The starting design was a helical minibinder of 68 residues that could not be placed with confidence anywhere on its target, a TF-B3 domain-containing protein from Solanaceae. No experiment stood behind the structures or binding outcomes described here; all were predictions.

Target sequence, possibly a single domain of the protein: MSNFGGNPNDELSFYKIVLDPRMEELRVPSTLVNRMREETMGEVLLKCGDGDKYWNITTREDGNSMYFHGGWKEFALENHIQMTQVLFFNYDGAKTFTVRIFDKNGLEK

Starting binder sequence: SMAPALMEQIEDAGDAALAEMLRVLRKMPPGSREAERYYRDSIRAIVKDVEAGRREVKELEELEAALQ

The predicted pose of the binder on its target:
């Protein structure tokens, strides 16, 4: 359990619990929206852990909310993201988010 | 429709519950049987609460459609 990655007080990181792995999009915390608007131009890259593959994800804004949108479902399916897993996102402050996936027992997969 | 705003509130509550769960886990011995049980019980509770909220939003959507 203590190996849940990242410092939750880091303004460039956040956690999500997976409640529906087939959702078309994922809402990003409001604390990242201004930085992302400035740095990403509507497009981000996701990668898992230390892997070499990147997924292009378009972002969508709706009021004060921002979402990973086009490409999110493909990323989740291709990385076998499952209900009850915990995802840790770390934003590099530019265009890339690194995702770490933890199973329900707290172990990174 | 109020459903999209209500769904967002349910998701925010789930995120907040996850943050609280992780805060409590940090106070427990790493890898202990107590921490593992708390994690599993907490995940089940969070999922149950979010699913109940999503069901209520679906019921609201059905009521709204029936009133058209």
């Amino acid at each position: 359990m203590s190996n849940f990655g990242g410092n939750p007080n880091d303004e460039l990181s956040f956690y999500k619990i997976v409640l529906d792995p087939r959702m078309e999009e994922l809402r990003v915390p409001s604390t990242l929206v201004n930085r992302m608007r400035e740095e990403t131009m509507g497009e981000v890259l996701l990668k898992c852990g230390d892997g070499d593959k990147y997924w292009n994800i378009t972002t969508r804004e709706d009021g004060n909310s921002m979402y990973f949108h086009g490409g999110w479902k493909e990323f989740a399916l291709e990385n076998h993201i499952q209900m009850t897993q915990v995802l840790f996102f770390n934003y590099d402050g530019a265009k890339t988010f690194t995702v770490r996936i933890f199973d329900k027992n707290g172990l990174e997969k | 429709s109020m459903a999209p705003a209500l769904m967002e509130q349910i998701e925010d509550a789930g995120d907040a519950a996850l943050a609280e769960m992780l805060r409590v886990l940090r106070k427990m011995p790493p890898g202990s049987r107590e921490a593992e049980r708390y994690y599993r019980d907490s995940i089940r509770a969070i999922v149950k609460d979010v699913e109940a909220g999503r069901r209520e939003v679906k019921e609201l959507e059905e009521l709204e459609a029936a009133l058209q």

The first variant paired p.Ala35Val with p.Arg40Glu, and its predicted affinity for the target worsened. The mutations added a branched side chain and reversed a charge in the binder's second helix. Neither design had a reliable pose, so no contact accounted for the decline.

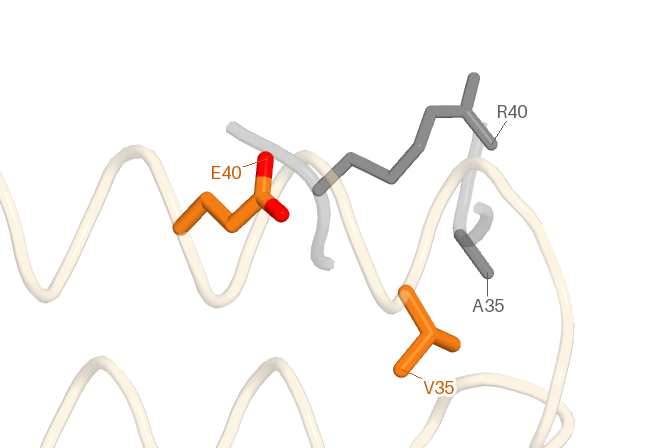
Binder mutations p.Ala35Val and p.Arg40Glu, with the old binder laid onto the new pose, old side chains gray and new ones orange; target residues, blue in other close-ups, were too distant to draw. These views use one predicted model apiece and draw its polar contacts as dashes; the discussion ignores those that don't recur across predictions.

Variant p.Ala35Asn was predicted to be affinity-lowering. Its placement also remained uncertain. Asparagine, like valine, suits a helix less well than alanine, which may have mattered at this position.

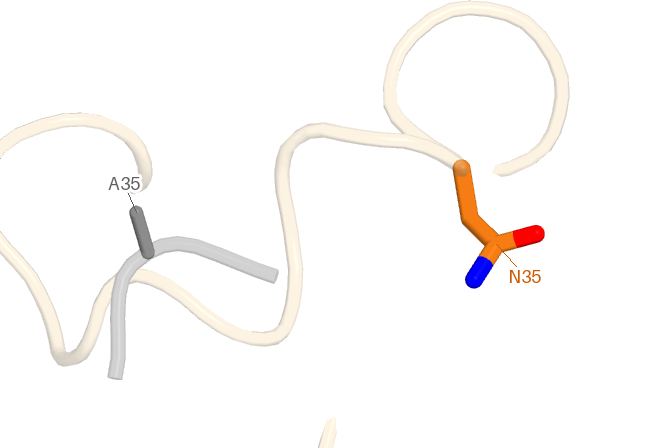
Mutation p.Ala35Asn, with the old binder laid onto the new pose and no target residue near enough to draw.

For p.Glu36Phe, the computed verdict was detrimental. An aromatic ring replaced an acid in the second helix, but the added hydrophobic surface produced no defined interface.

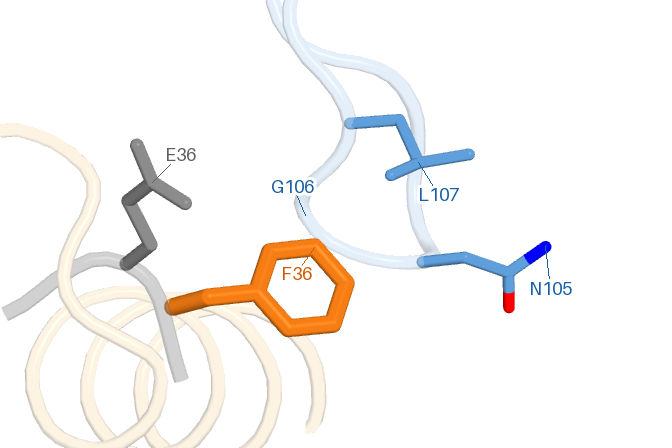
Mutation p.Glu36Phe with target Asn105, Gly106 and Leu107, the old binder laid onto the new pose.

The combination of p.Glu8Lys and p.Pro30Ile was a predicted regression from the best design so far. It reversed a charge in the first helix and removed a loop proline. Without a dependable pose, the effect could not be traced to either.

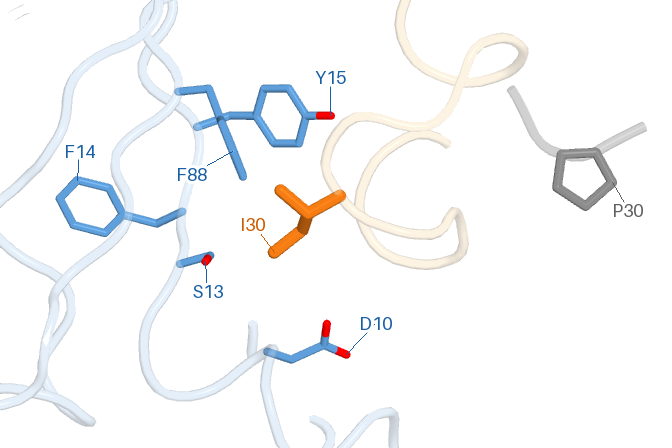
Mutation p.Pro30Ile with target Asp10, Ser13, Phe14, Tyr15 and Phe88, the old binder laid onto the new pose.

With p.Leu18Trp, the design was predicted to be a poorer binder than the start. A bulky indole replaced leucine in the first helix, and the binding mode stayed unresolved.

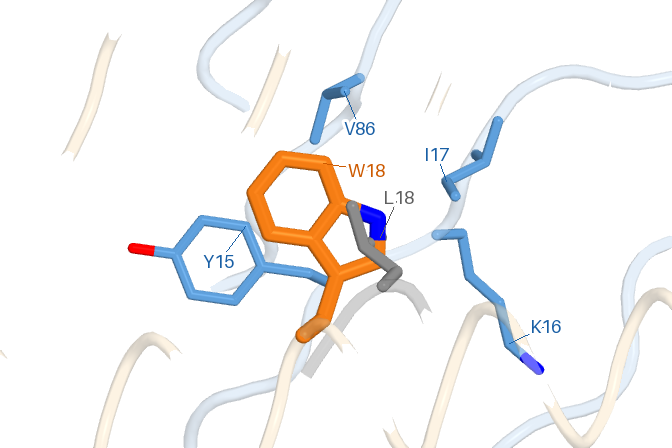
Mutation p.Leu18Trp with target Tyr15, Lys16, Ile17 and Val86.

Introducing p.Asp15Arg and p.Arg26Leu loosened the binder's modelled hold on the target. The first helix had one charge reversed and another removed, but there were no trustworthy contacts to interpret.

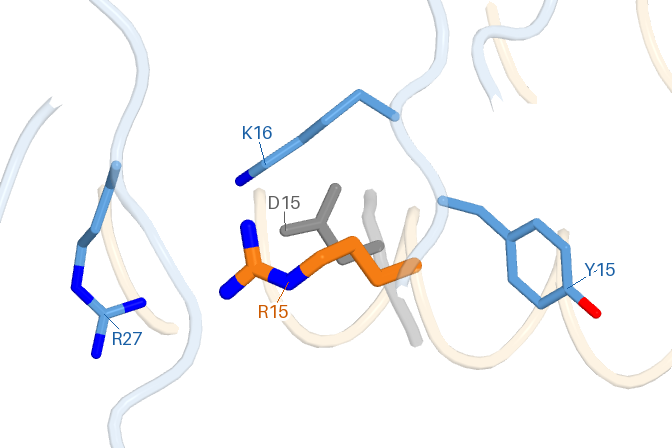
Mutation p.Asp15Arg with target Tyr15, Lys16 and Arg27.

Next came p.Asp12Asn, and predicted affinity worsened. The amide kept roughly the shape of this first-helix side chain while removing its charge. The charge may therefore have been useful, although no partner could be assigned at this stage.

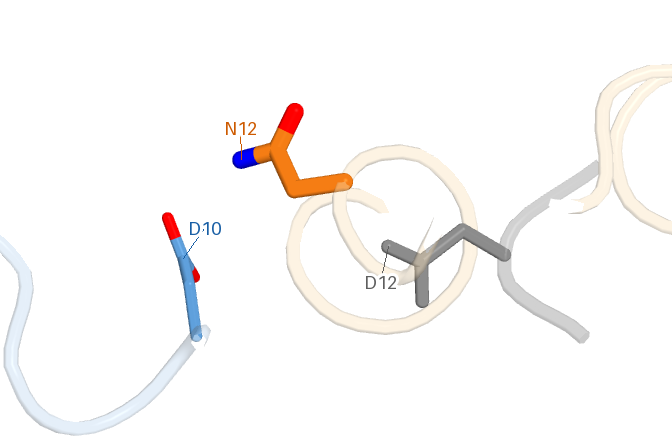
Mutation p.Asp12Asn with target Asp10, the old binder laid onto the new pose.

Variant p.Val47Arg was classed as affinity-preserving in the prediction. Exchanging a small hydrophobic residue of the second helix for a long cation left the pose uncertain, and the starting design was retained.

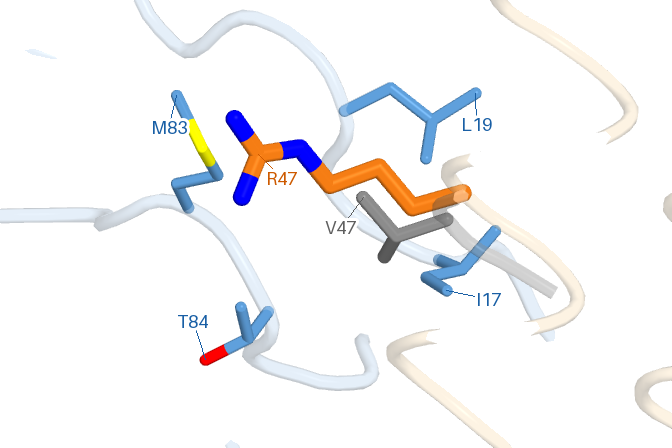
Mutation p.Val47Arg with target Ile17, Leu19, Met83 and Thr84.

The computed verdict on p.Ile46Phe was detrimental. This second-helix position stayed hydrophobic but became larger and aromatic. Again, no settled interface offered an explanation.

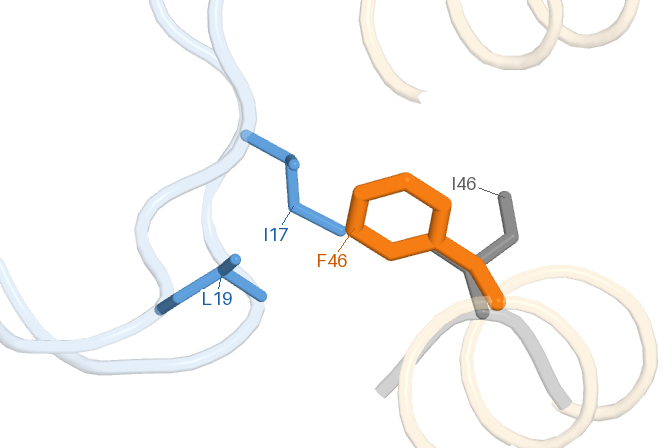
Mutation p.Ile46Phe with target Ile17 and Leu19.

Mutation p.Gly14Ala was a large predicted improvement on the best design so far. For the first time the binder took a confident pose, although its new Ala14 only grazed target Leu19. So marginal a contact seemed insufficient to explain the gain. More plausibly, replacing flexible glycine with helix-favoring alanine steadied the first helix and helped present neighboring side chains to the target. The mutation was carried forward.

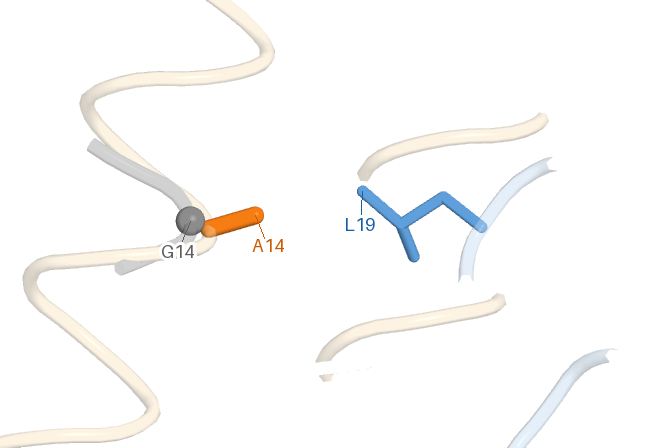
Mutation p.Gly14Ala with target Leu19.

With p.Leu18Trp and p.Arg54Phe, the design was expected to bind far more poorly than the Ala14 design. Binder Leu18 had rested against target strand residues Tyr15, Lys16, Ile17 and Val86. Binder Arg54, in the second helix, had lain against target Leu19 and hydrogen-bonded to its backbone. The variant no longer docked reliably. Tryptophan may have crowded a site suited to leucine, consistent with its earlier result, and a phenylalanine side chain could not supply the hydrogen bond. Their shares of the loss were not separated.

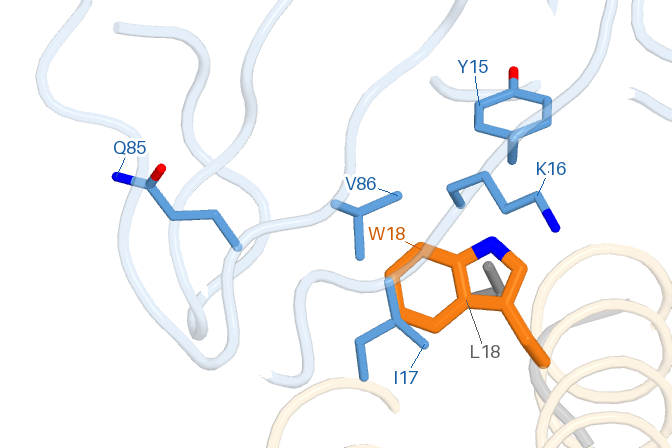
Mutation p.Leu18Trp with target Tyr15, Lys16, Ile17, Gln85 and Val86, the variant laid onto the earlier design's pose.

Introducing p.Leu22Gly tightened the modelled hold on the target. Binder Leu22, in the first helix, had packed against target Phe4 and Tyr15, whereas glycine scarcely reached Tyr15. The pose shifted: binder Met7 and Glu11 met target Leu19, and Glu11 gained a salt bridge to target Lys16. Meanwhile, binder Leu18 left target Val86, and binder Tyr39 left target Lys104 and Asn105. The benefit may have come from this repositioning, since local packing diminished. The mutation was kept.

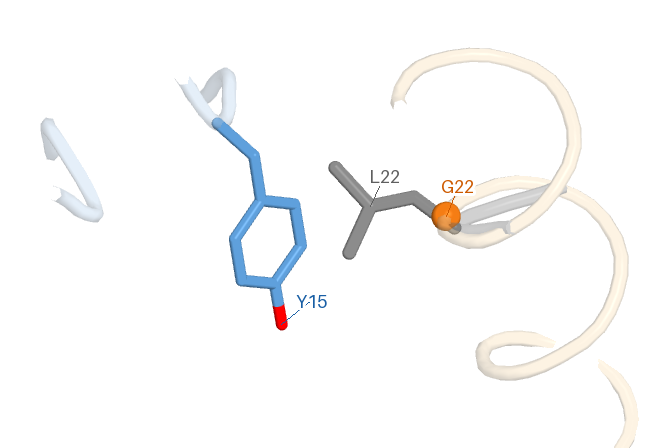
Mutation p.Leu22Gly with target Tyr15, the old binder laid onto the new pose.

Next came p.Tyr39Glu, and predicted affinity improved. In the binder's second helix, Tyr39 had leaned on target Phe4 and Gly106. Glutamate instead hydrogen-bonded to target Tyr15 and packed against that ring and target Phe102. A carboxylate can accept a bond from a tyrosine hydroxyl while the methylenes behind it touch aromatic surfaces, which probably suited this site. The pose moved again, returning binder Leu18 to target Val86 and bringing binder Arg40 onto target Gly106 and Leu107. Binder Met7 lost target Leu19, and binder Glu11 lost its packing and salt bridge with target Arg27. This variant became the best design so far.

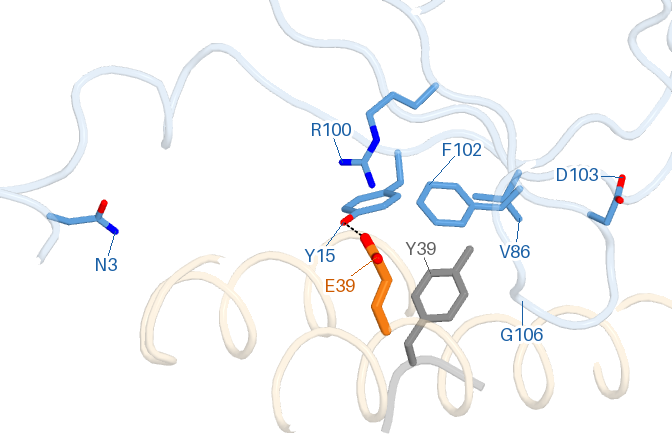
Mutation p.Tyr39Glu with target residues including Tyr15, Val86, Phe102 and Gly106.

For p.Ile10Val, the computed verdict was inconsequential. Neither side chain made a persistent target contact from this first-helix position, so shortening it apparently cost little. Isoleucine was retained.

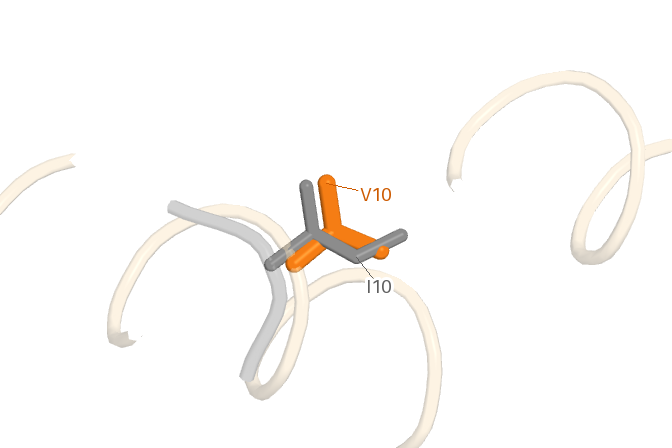
Mutation p.Ile10Val, with no target residue near enough to draw.

Mutation p.Asp15Glu brought essentially no predicted change from the best design so far. Binder Asp15 had both packed against target Lys16 and formed a salt bridge with it. The longer glutamate kept only the salt bridge, while binder Glu11 lost its own bridge to that lysine. Either acid appeared adequate here, and aspartate stayed.

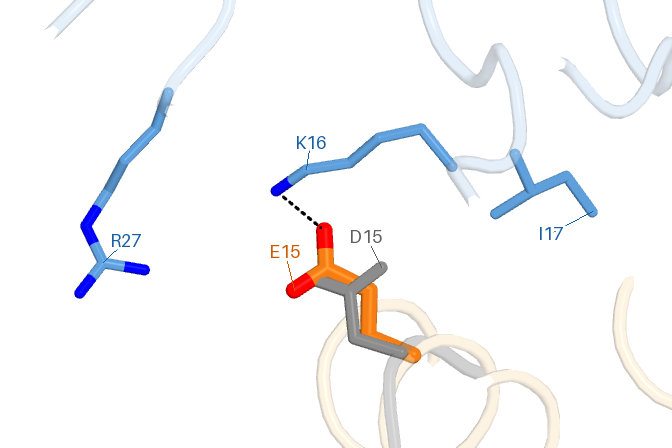
Mutation p.Asp15Glu with target Lys16, Ile17 and Arg27.

With p.Arg26Asn, predicted binding was on par with the best design so far. Binder Arg26 had lain against target loop residue Asp10, whereas asparagine hydrogen-bonded to the backbone of target Asn9. One loop contact seemingly compensated for the other. The mutation was not adopted.

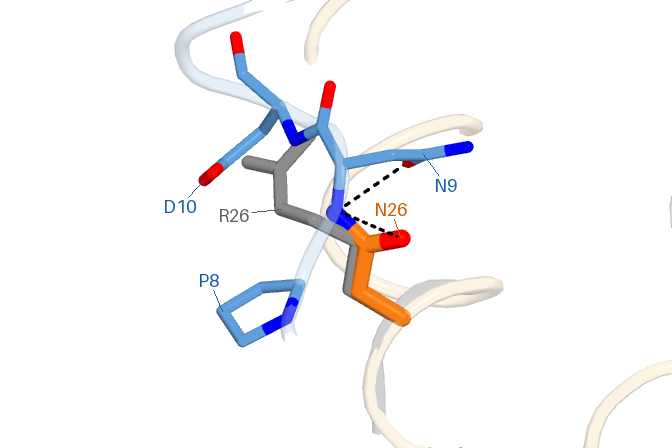
Mutation p.Arg26Asn with target Pro8, Asn9 and Asp10.

Introducing p.Gly22Leu and p.Arg54Leu made the modelled hold tighter. The restored binder Leu22 packed against target Tyr15, which glycine had only brushed. Binder Arg54 had by now come to rest on target Met83, and leucine preserved that contact with an uncharged side chain plausibly better matched to methionine. Binder Met7 and Ile10 gained contact with target Leu19, and binder Glu11 with target Arg27, while binder Leu18 lost target Val86. Both mutations were carried forward, but neither could be credited alone. Because removing Leu22 had helped earlier, its value may have depended on the surrounding residues and pose, or Leu54 may have outweighed its cost.

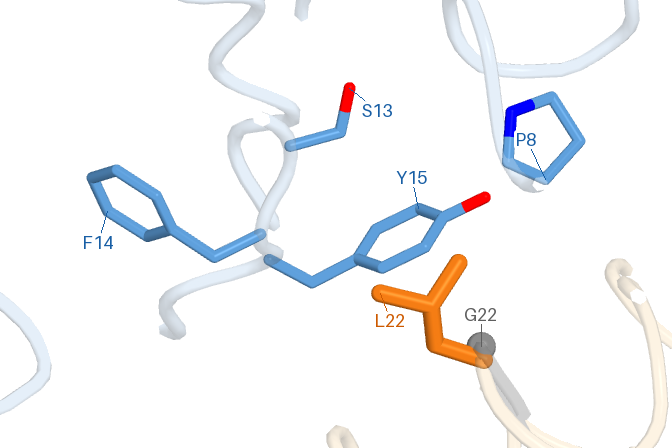
Mutation p.Gly22Leu with target Pro8, Ser13, Phe14 and Tyr15.

Next came p.Leu25Lys with p.Pro30Ile, and predicted affinity was maintained. Binder Leu25 had packed against target Phe4 and Tyr15; lysine replaced this with a hydrogen bond to Tyr15, and binder Glu39 gained packing on the same ring. In the binder's loop, Pro30 had skimmed target Phe4, whereas isoleucine made no lasting contact. Gains and losses apparently balanced, and neither mutation was kept.

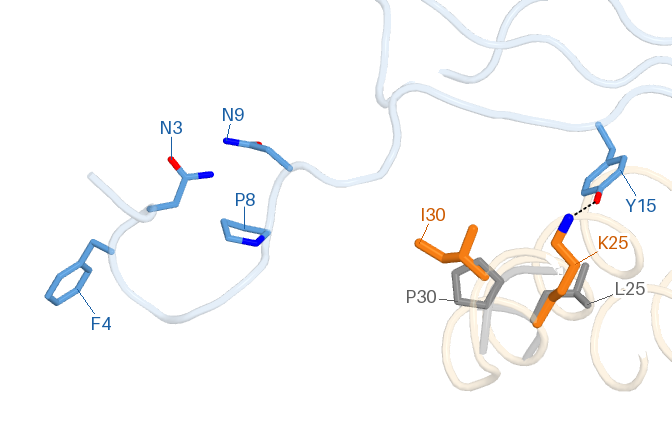
Mutations p.Leu25Lys and p.Pro30Ile with target Asn3, Phe4, Pro8, Asn9 and Tyr15.

Variant p.Glu11Gln was predicted to be affinity-preserving. Binder Glu11 had formed salt bridges with target Lys16 and Arg27. Neutral glutamine gave these up, remained against target Leu19 and hydrogen-bonded to the backbone of target Ile17. Binder Leu18 regained target Val86, while binder Arg26 lost its hydrogen bond to the backbone of target Asp10. The new contacts may have offset the lost charge pairing. Glutamate was retained.

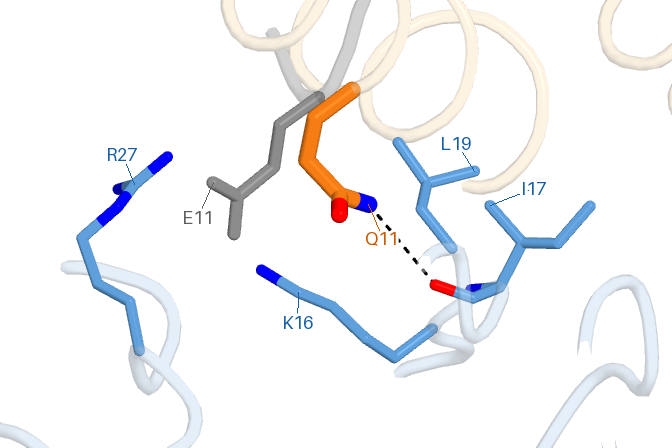
Mutation p.Glu11Gln with target Lys16, Ile17, Leu19 and Arg27.

The best design overall differed from the start by p.Gly14Ala, p.Tyr39Glu and p.Arg54Leu, position 22 having returned to leucine. It ranked far above the starting design in predicted binding and had a confidently modelled interface.

Final binder sequence: SMAPALMEQIEDAADAALAEMLRVLRKMPPGSREAERYERDSIRAIVKDVEAGLREVKELEELEAALQ

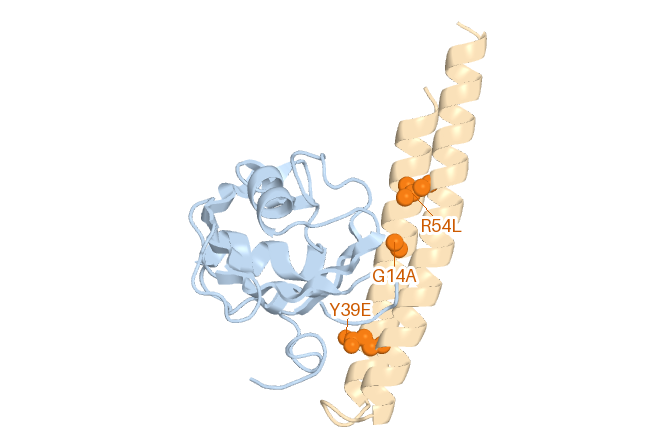
The final complex, with the target pale blue, the binder pale orange and side chains differing from the start shown as orange spheres.

Taken together, the predictions favored a first helix that laid aliphatic side chains along the target strand from Tyr15 to Ile17. Binder Leu18 spanned that stretch, binder Met21, Leu22 and Leu25 gathered around target Tyr15, and binder Met7 and Ile10 covered target Leu19. Binder acids Glu11, Asp12 and Asp15 complemented the basic patch of target Lys16 and Arg27, while binder Arg26 reached target Asp10. The clearest single preference was for alanine over glycine at binder position 14, probably for helix stability.

On the second helix, the predictions favored glutamate over tyrosine at position 39, hydrogen-bonded to target Tyr15. Hydrophobic binder residues filled out this face: Ile43 on target Val86, Phe102 and Gly106, Val50 on target Ile17, and Leu54 on target Met83. Binder Arg40, Arg44 and Val47 lined the target loop from Lys104 to Leu107, and binder Glu51 paired with target Lys104. Polar alternatives were tolerated at binder positions 11, 15, 25 and 26, each making a hydrogen bond or salt bridge. The predictions argued chiefly against glycine at binder position 14 and tryptophan at position 18. Less interpretably, since no pose was defined, they also disfavored asparagine at binder position 12 or 35 and phenylalanine at 36 or 46.